Nanobody mutations against an Exiguobacterium putative quinol monooxygenase

The target is a putative quinol monooxygenase from Exiguobacterium, possibly one domain of it: MKMYALIGKLVTRSGNRDKLVSILSEAAKEVGGIAGCEAYRVHVSLDEPDTVFVYEVWKSEETHQASLTIPEVKAYIDQARPILENVERIATLELRS

The starting nanobody, numbered sequentially rather than by an antibody scheme, is: QVQLVESGGGLVQPGGSLRLSCAASGFTSSINFSSWVRQAPGEGFEWVSSISKRGKTVDGDSAKGRFTTSRDDAKNTLYLQMSNLQPEDTGVYYCATLELKNDFDLDLSWGQGTQVTVSS

In silico complex, binder last:
């Protein structure tokens, strides 16, 4: 089984980092319960004050895509969108150990 | 805009079978990834099964080899064949389609749902 991982970088509008962390922490509880989700971890950048990183591990790319079709996940995305300046997938990874 | 209409739900006894259909219309030539998702009364949504544009299926825990997702590209229709249905499978079943443009820029459509009731 090849685990699929990704790292997302989310830059908020100035002063909104902790609000984004709150939204994503609630999303992590929901997403962590989805079949195929092995990890969903929210990190703040120690270098950039408005930047959050999310590390996700899924059983496959398809299980990650499936999660995006769930209404609650869409709702969290919609909550986050107004406070985001930029979103970038900085790595797509295959777990080897 | 993609419009999705589910059908095929109904009342069935435990151990029975149903085939759900999801007809897609409108902007259908670029439907990429598709899912069946369900919601039991008073509960959140549960992912049931998905099929990729290339036809690879992935199943949630509830499907457990009992459900088969397929699609007929000529008819722009998705199917969920359900067998050995149990009372815990009761709920509204929705089909959804995803066209991923980039991270956080998702084109998602859901249908109105079809009721499946498994009475004990």
């Amino acid at each position: 089984m090849k685990m699929y991982a990704l790292i997302g970088k989310l830059v908020t509008r100035s002063g909104n980092r902790d609000k984004l962390v709150s939204i994503l922490s609630e999303a992590a509880k929901e997403v962590g319960g989805i079949a195929g989700c092995e990890a969903y971890r929210v990190h703040v950048s120690l270098d950039e004050p408005d930047t959050v990183f999310v590390y996700e591990v899924w059983k496959s790319e398809e299980t990650h895509q499936a999660s995006l079709t769930i209404p609650e996940v869409k709702a969290y995305i919609d909550q986050a969108r107004p406070i985001l300046e930029n979103v970038e997938r900085i790595a797509t990874l295959e777990l080897r150990s | 805009q993609v419009q999705l209409v589910e059908s095929g739900g109904g009342l069935v006894q435990p151990g029975g079978s149903l085939r759900l259909s999801c007809a897609a219309s409108g902007f259908t030539s670029s439907i990429n990834f598709s899912s069946w998702v369900r919601q039991a009364p008073g509960e959140g949504f549960e992912w049931v099964s998905s099929i990729s544009k290339r036809g690879k299926t992935v199943d949630g825990d509830s499907a457990k080899g009992r459900f088969t997702t397929s699609r007929d590209d000529a008819k722009n229709t998705l199917y969920l064949q359900m067998s050995n249905l149990q009372p815990e499978d009761t709920g509204v079943y929705y089909c959804a389609t995803l066209e991923l443009k980039n991270d956080f820029d998702l084109d998602l459509s859901w249908g109105q749902g079809t009721q499946v009731t498994v009475s004990s």

Nothing here is measured, and all structures and effects on binding are a model's predictions.

The first candidate changes L to V at position 108, and its complex is predicted to be tighter than the starting one. In the binder's CDR3, leucine touches target T69 and K74, while valine keeps only K74. Binder A96 meets T69 as binder L98 leaves it, so the shorter side chain may let the loop settle more comfortably. V108 is carried forward.

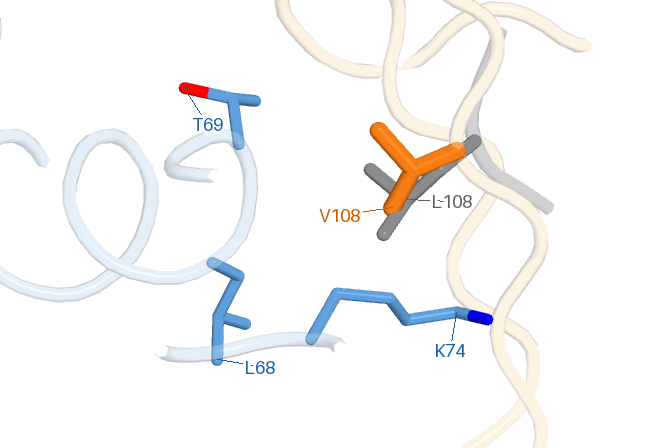
L to V at position 108 beside target L68, T69 and K74, with the old side chain gray, the new one orange and target residues blue. Here and below, any dashes link polar atoms that lie close in one sampled model; the text counts only contacts that most of the models share.

Changing K to Q at position 56 and F to L at position 104 greatly destabilizes the modelled complex. In CDR2, neutral glutamine gives up lysine's salt bridge with target E62 and only grazes it. In CDR3, leucine keeps target V87, adds L84 and makes a backbone hydrogen bond to R81. The lost charge pair is the likelier cause, though neither mutation is isolated.

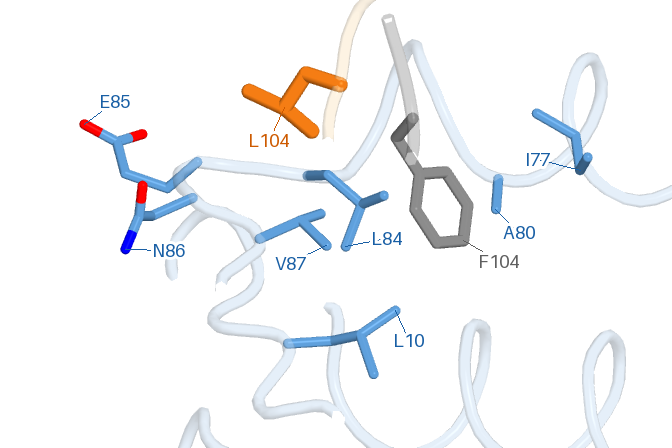
F to L at position 104, with target residues including I77, L84 and V87.

With D to E at position 103 and V to L at position 108, the candidate is predicted to be a worse binder than the running best. The longer CDR3 acid keeps the salt bridge with target R89 and reaches H64, but nears the like charge of target E56. Restoring leucine undoes the earlier gain, and binder W110 loses its hydrogen bond to the backbone of target T69. Either mutation could contribute.

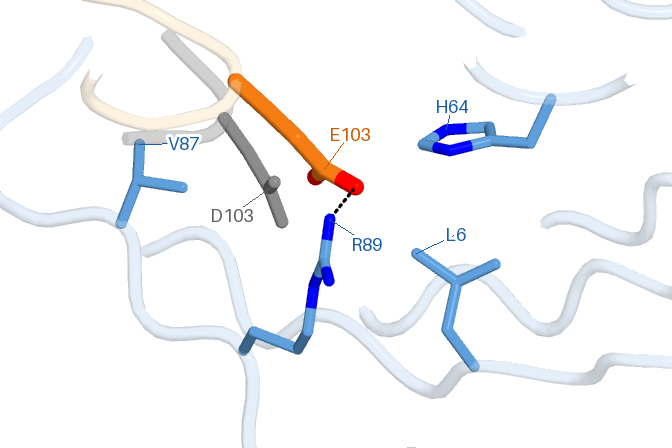
D to E at position 103, with target L6, H64, V87 and R89.

Changing L to V at position 106 and V to P at position 108 probably leaves the binder holding the target less tightly, by the model's estimate. Binder V106 loses leucine's contact with target K74 and just brushes L68, while binder P108 still meets K74. Valine may be too short here, or proline may constrain CDR3 awkwardly.

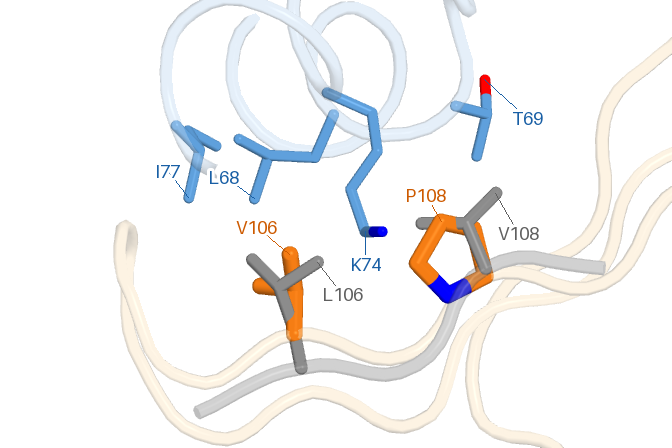
L to V at position 106 and V to P at position 108, with target L68, T69, K74 and I77.

The complex with V to I at position 58 and V to W at position 108 is predicted to be far weaker than the running best. The valines rest against target E62 and K74 respectively, but the variant cannot be placed reliably. Crowding by tryptophan would fit the earlier preference for valine over leucine at 108, although the CDR2 mutation may share responsibility.

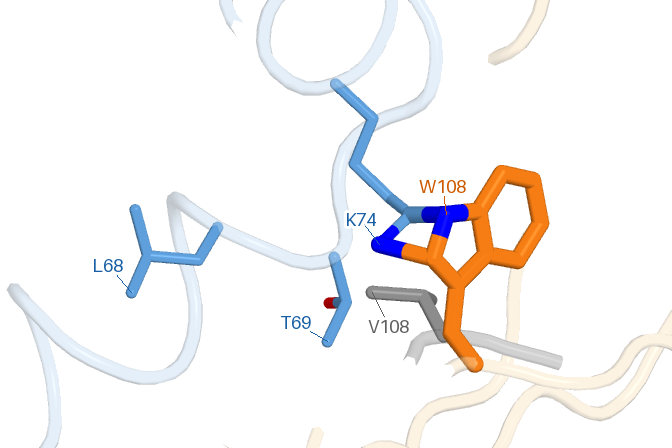
V to W at position 108, with target L68, T69 and K74.

Changing L to Y at position 98 and D to I at position 103 sharply destabilizes the computed complex. No dependable binding arrangement emerges. Isoleucine cannot reproduce aspartate's salt bridge with target R89, and tyrosine may be too bulky where CDR3's leucine meets target L68.

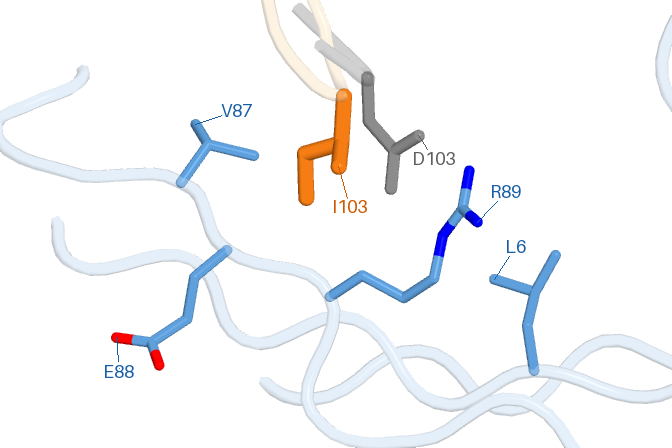
D to I at position 103, with target L6, V87, E88 and R89.

On its own, D to E at position 103 looks like a worse binder than the running best in the model. Aspartate pairs with target R89, whereas glutamate holds no lasting target contact. The charge is the same, so the extra length and flexibility may make the pairing less dependable in this loop.

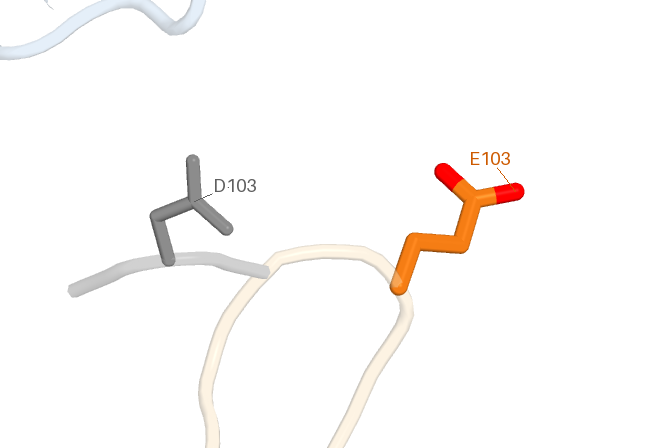
D to E at position 103, with the old binder laid onto the new pose and no target residue near enough to draw.

Changing S to I at position 35 and L to T at position 98 is expected to leave the binder holding the target far less tightly. The model finds no convincing placement. Isoleucine lacks the hydroxyl with which CDR1's serine can hydrogen-bond to target T69, and threonine offers target L68 less nonpolar surface than leucine. Either loss could matter.

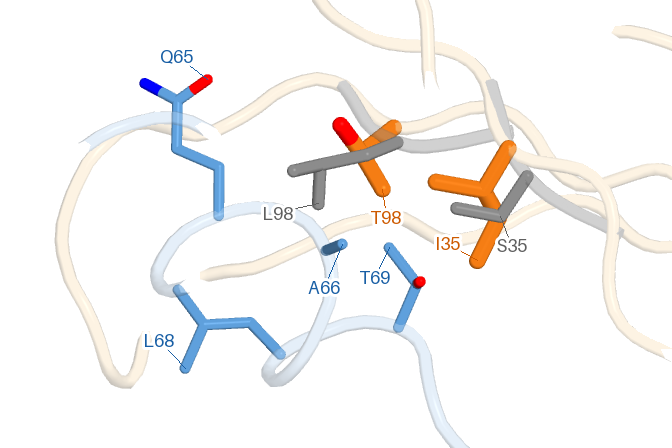
S to I at position 35 and L to T at position 98, with target Q65, A66, L68 and T69.

The complex with K to F at position 56 is predicted to be weaker than the running best. Phenylalanine scarcely reaches target E62 and cannot form lysine's salt bridge, and binder W47 loses contact with target T63. This single mutation supports a role for positive charge opposite E62.

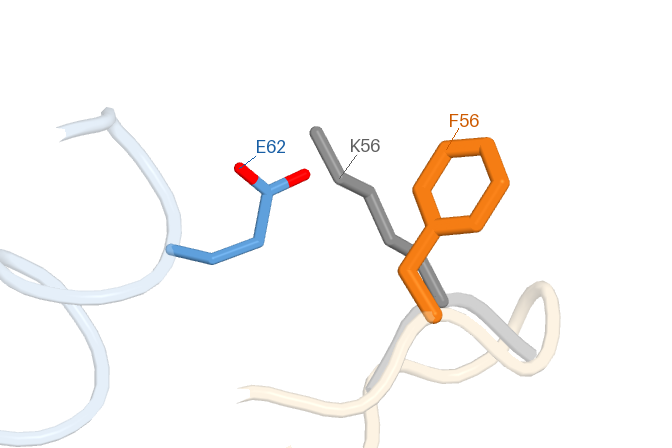
K to F at position 56, with target E62.

Changing D to E at position 103 and F to M at position 104 destabilizes the modelled complex. Glutamate keeps the salt bridge with target R89, while methionine retains target V87 and makes a backbone hydrogen bond to R81. These contacts do not explain the decline, though glutamate alone also fares worse on this background.

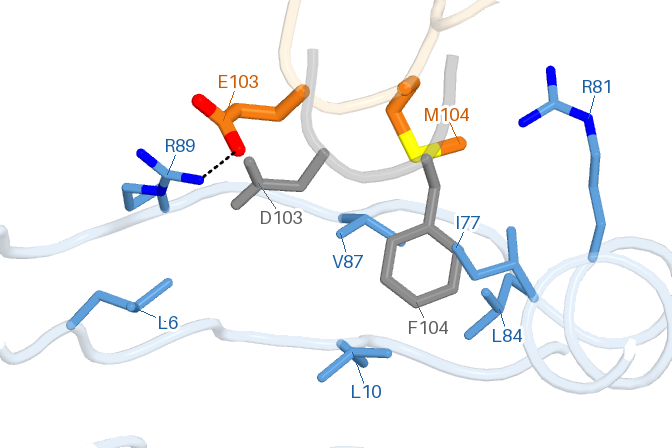
D to E at position 103 and F to M at position 104, with target residues including R81, V87 and R89.

With L to F at position 98 and L to I at position 106, the candidate is predicted to be a much worse binder than the running best. Phenylalanine trades target L68 for T69, while isoleucine keeps K74 and adds L68. Binder A96 loses target T69, binder W110 loses its hydrogen bond there, and binder W47 leaves target A35. Binder D103 also nears the like-charged target E56. The ring may displace its neighbors, though isoleucine's part is unknown.

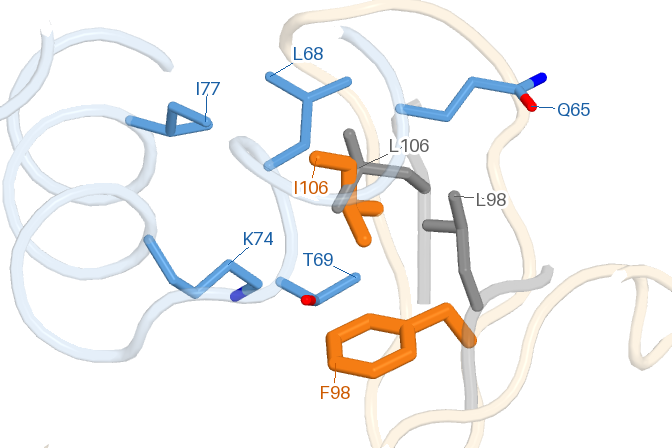
L to F at position 98 and L to I at position 106, with target Q65, L68, T69, K74 and I77.

Changing F to M at position 33 and F to L at position 104 is expected to leave the binder holding the target more tightly. In CDR1, methionine keeps target E62 and Q65 but loses A66. Leucine keeps target V87 and makes the backbone hydrogen bond to R81. Aliphatic side chains may fit more easily than rings, though neither mutation earns credit alone. Leucine's success in this pairing further implicates glutamine at 56 in the earlier drop. Both mutations are carried forward.

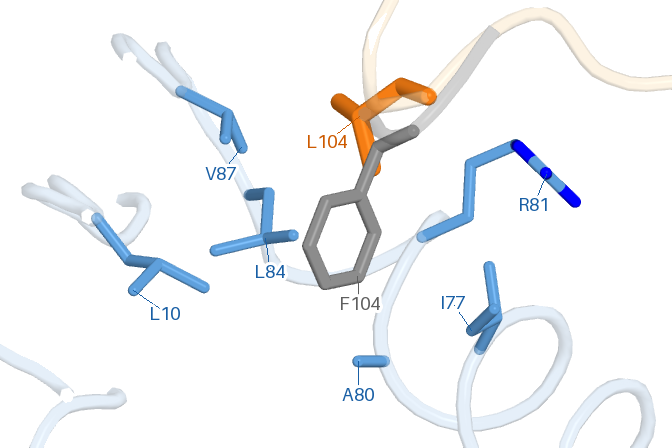
F to L at position 104, with target residues including I77, R81, L84 and V87.

On this background, the complex with D to E at position 103 is predicted to be about as tight as the running best. Glutamate preserves the salt bridge with target R89 and also touches V87. Its cost seems to depend on the surrounding residues, perhaps the new leucine next door. With no gain, aspartate stays.

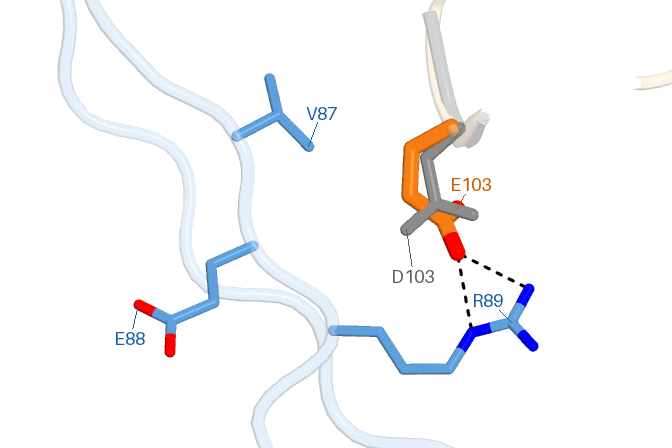
D to E at position 103, with target V87, E88 and R89.

Changing M to F at position 33 and K to Y at position 101 destabilizes the computed complex. Phenylalanine regains target A66 alongside E62 and Q65, while neither residue at 101, in CDR3, holds a persistent target contact. The contacts leave the decline unexplained.

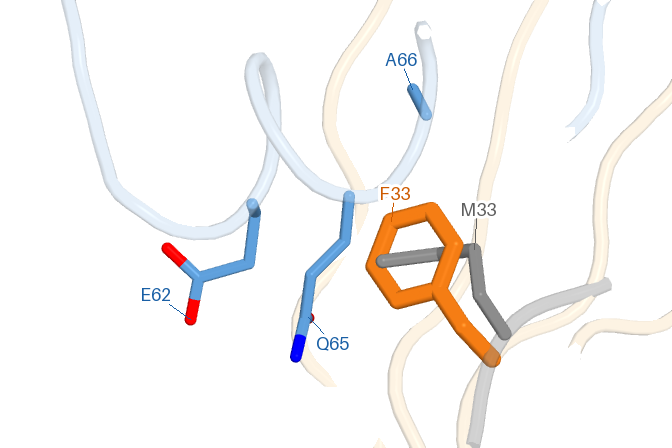
M to F at position 33, with target E62, Q65 and A66.

With M to L at position 33 and K to Y at position 101, the candidate looks like a better binder than the running best in the model. Leucine adds target A66 to E62 and Q65, and tyrosine again has no lasting target contact. This candidate differs from the previous one only at 33, so leucine is favored over phenylalanine. Both touch the same residues, suggesting a better fit of shape against this target helix. Both mutations are carried forward, with tyrosine's own effect unknown.

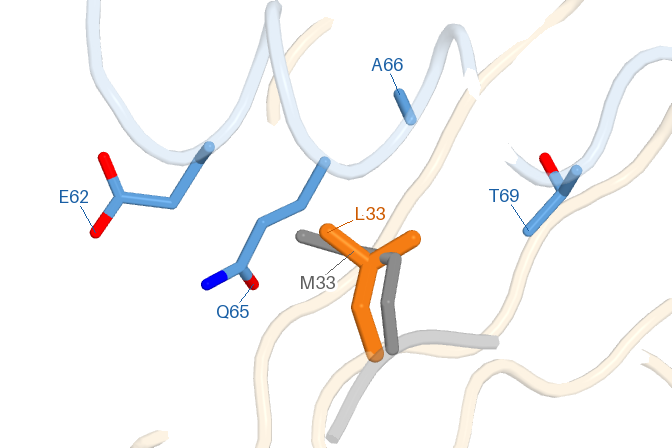
M to L at position 33, with target E62, Q65, A66 and T69.

Changing L to Y at position 98 and D to S at position 103 is predicted to leave the binder holding the target much less tightly. Tyrosine keeps target Q65 and L68, but serine loses both the salt bridge and the hydrogen bond with target R89. Binder L104 and L106 lose target V87 and K74 respectively, although binder N32 gains a hydrogen bond to target Q65. Losing the acid may loosen CDR3, and tyrosine's bulk may contribute.

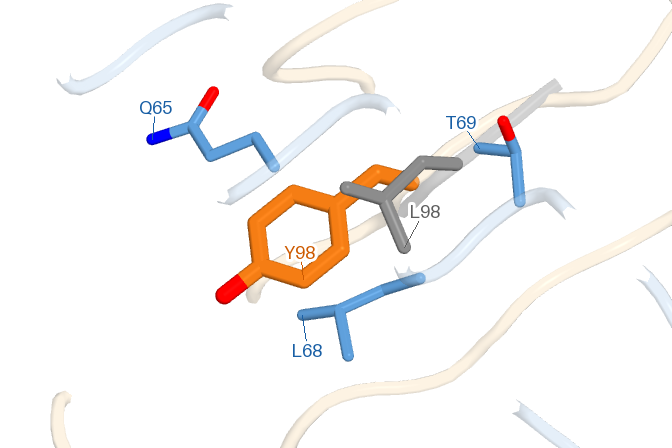
L to Y at position 98, with target Q65, L68 and T69.

The complex with V to Y at position 58 and A to Q at position 96 is predicted to be far weaker than the running best. Valine lies against target E62 and alanine against T69, but the variant has no trustworthy placement. Both replacements are larger, so crowding at either site is plausible.

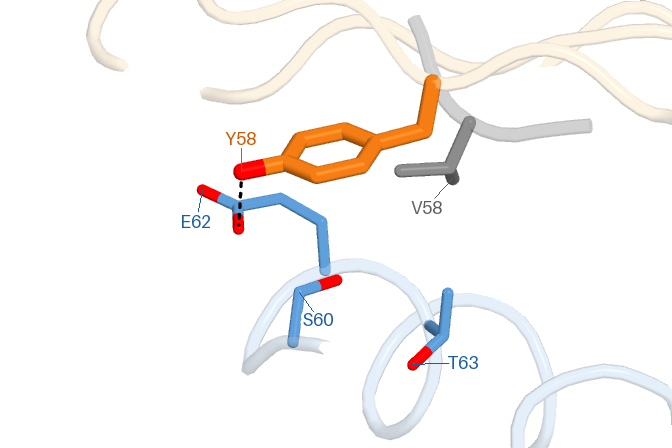
V to Y at position 58, with target S60, E62 and T63.

The best design overall carries L33, Y101, L104 and V108. It has a confidently modelled interface and is predicted to bind far better than the start.

Its sequence is: QVQLVESGGGLVQPGGSLRLSCAASGFTSSINLSSWVRQAPGEGFEWVSSISKRGKTVDGDSAKGRFTTSRDDAKNTLYLQMSNLQPEDTGVYYCATLELYNDLDLDVSWGQGTQVTVSS

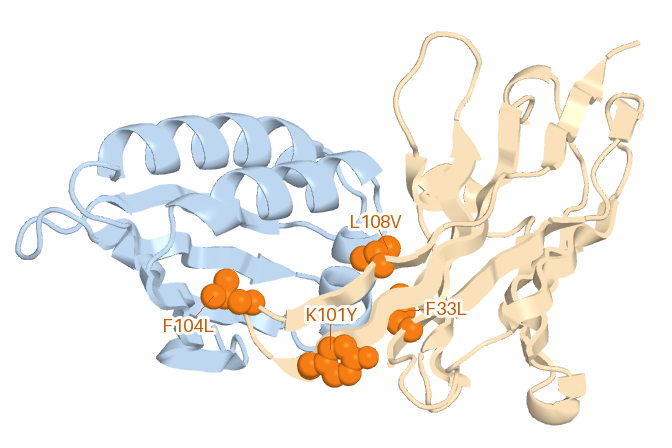
The whole final complex, with the target pale blue, the binder pale orange and side chains that differ from the start as orange spheres.

Against this target, the predictions favor two charge pairs: binder K56 opposite target E62, and an acid at binder 103 opposite target R89, with aspartate the more dependable choice. They also favor moderate aliphatic side chains, with binder L33 against target E62, Q65 and A66, binder V108 against T69 and K74, and, less certainly, binder L104 against V87.

Binder S35, V58, A96, L98 and L106 are best kept, with small residues around target T69, though their replacements appear only in paired mutations. The framework's F45, W47 and W110 remain untested but contact the target from T69 to K74, with hydrogen bonds from F45 to target E72 and from W110 to target T69. The predictions argue against removing either charge, lengthening the side chain at 108, or adding bulk at 58, 96 or 98.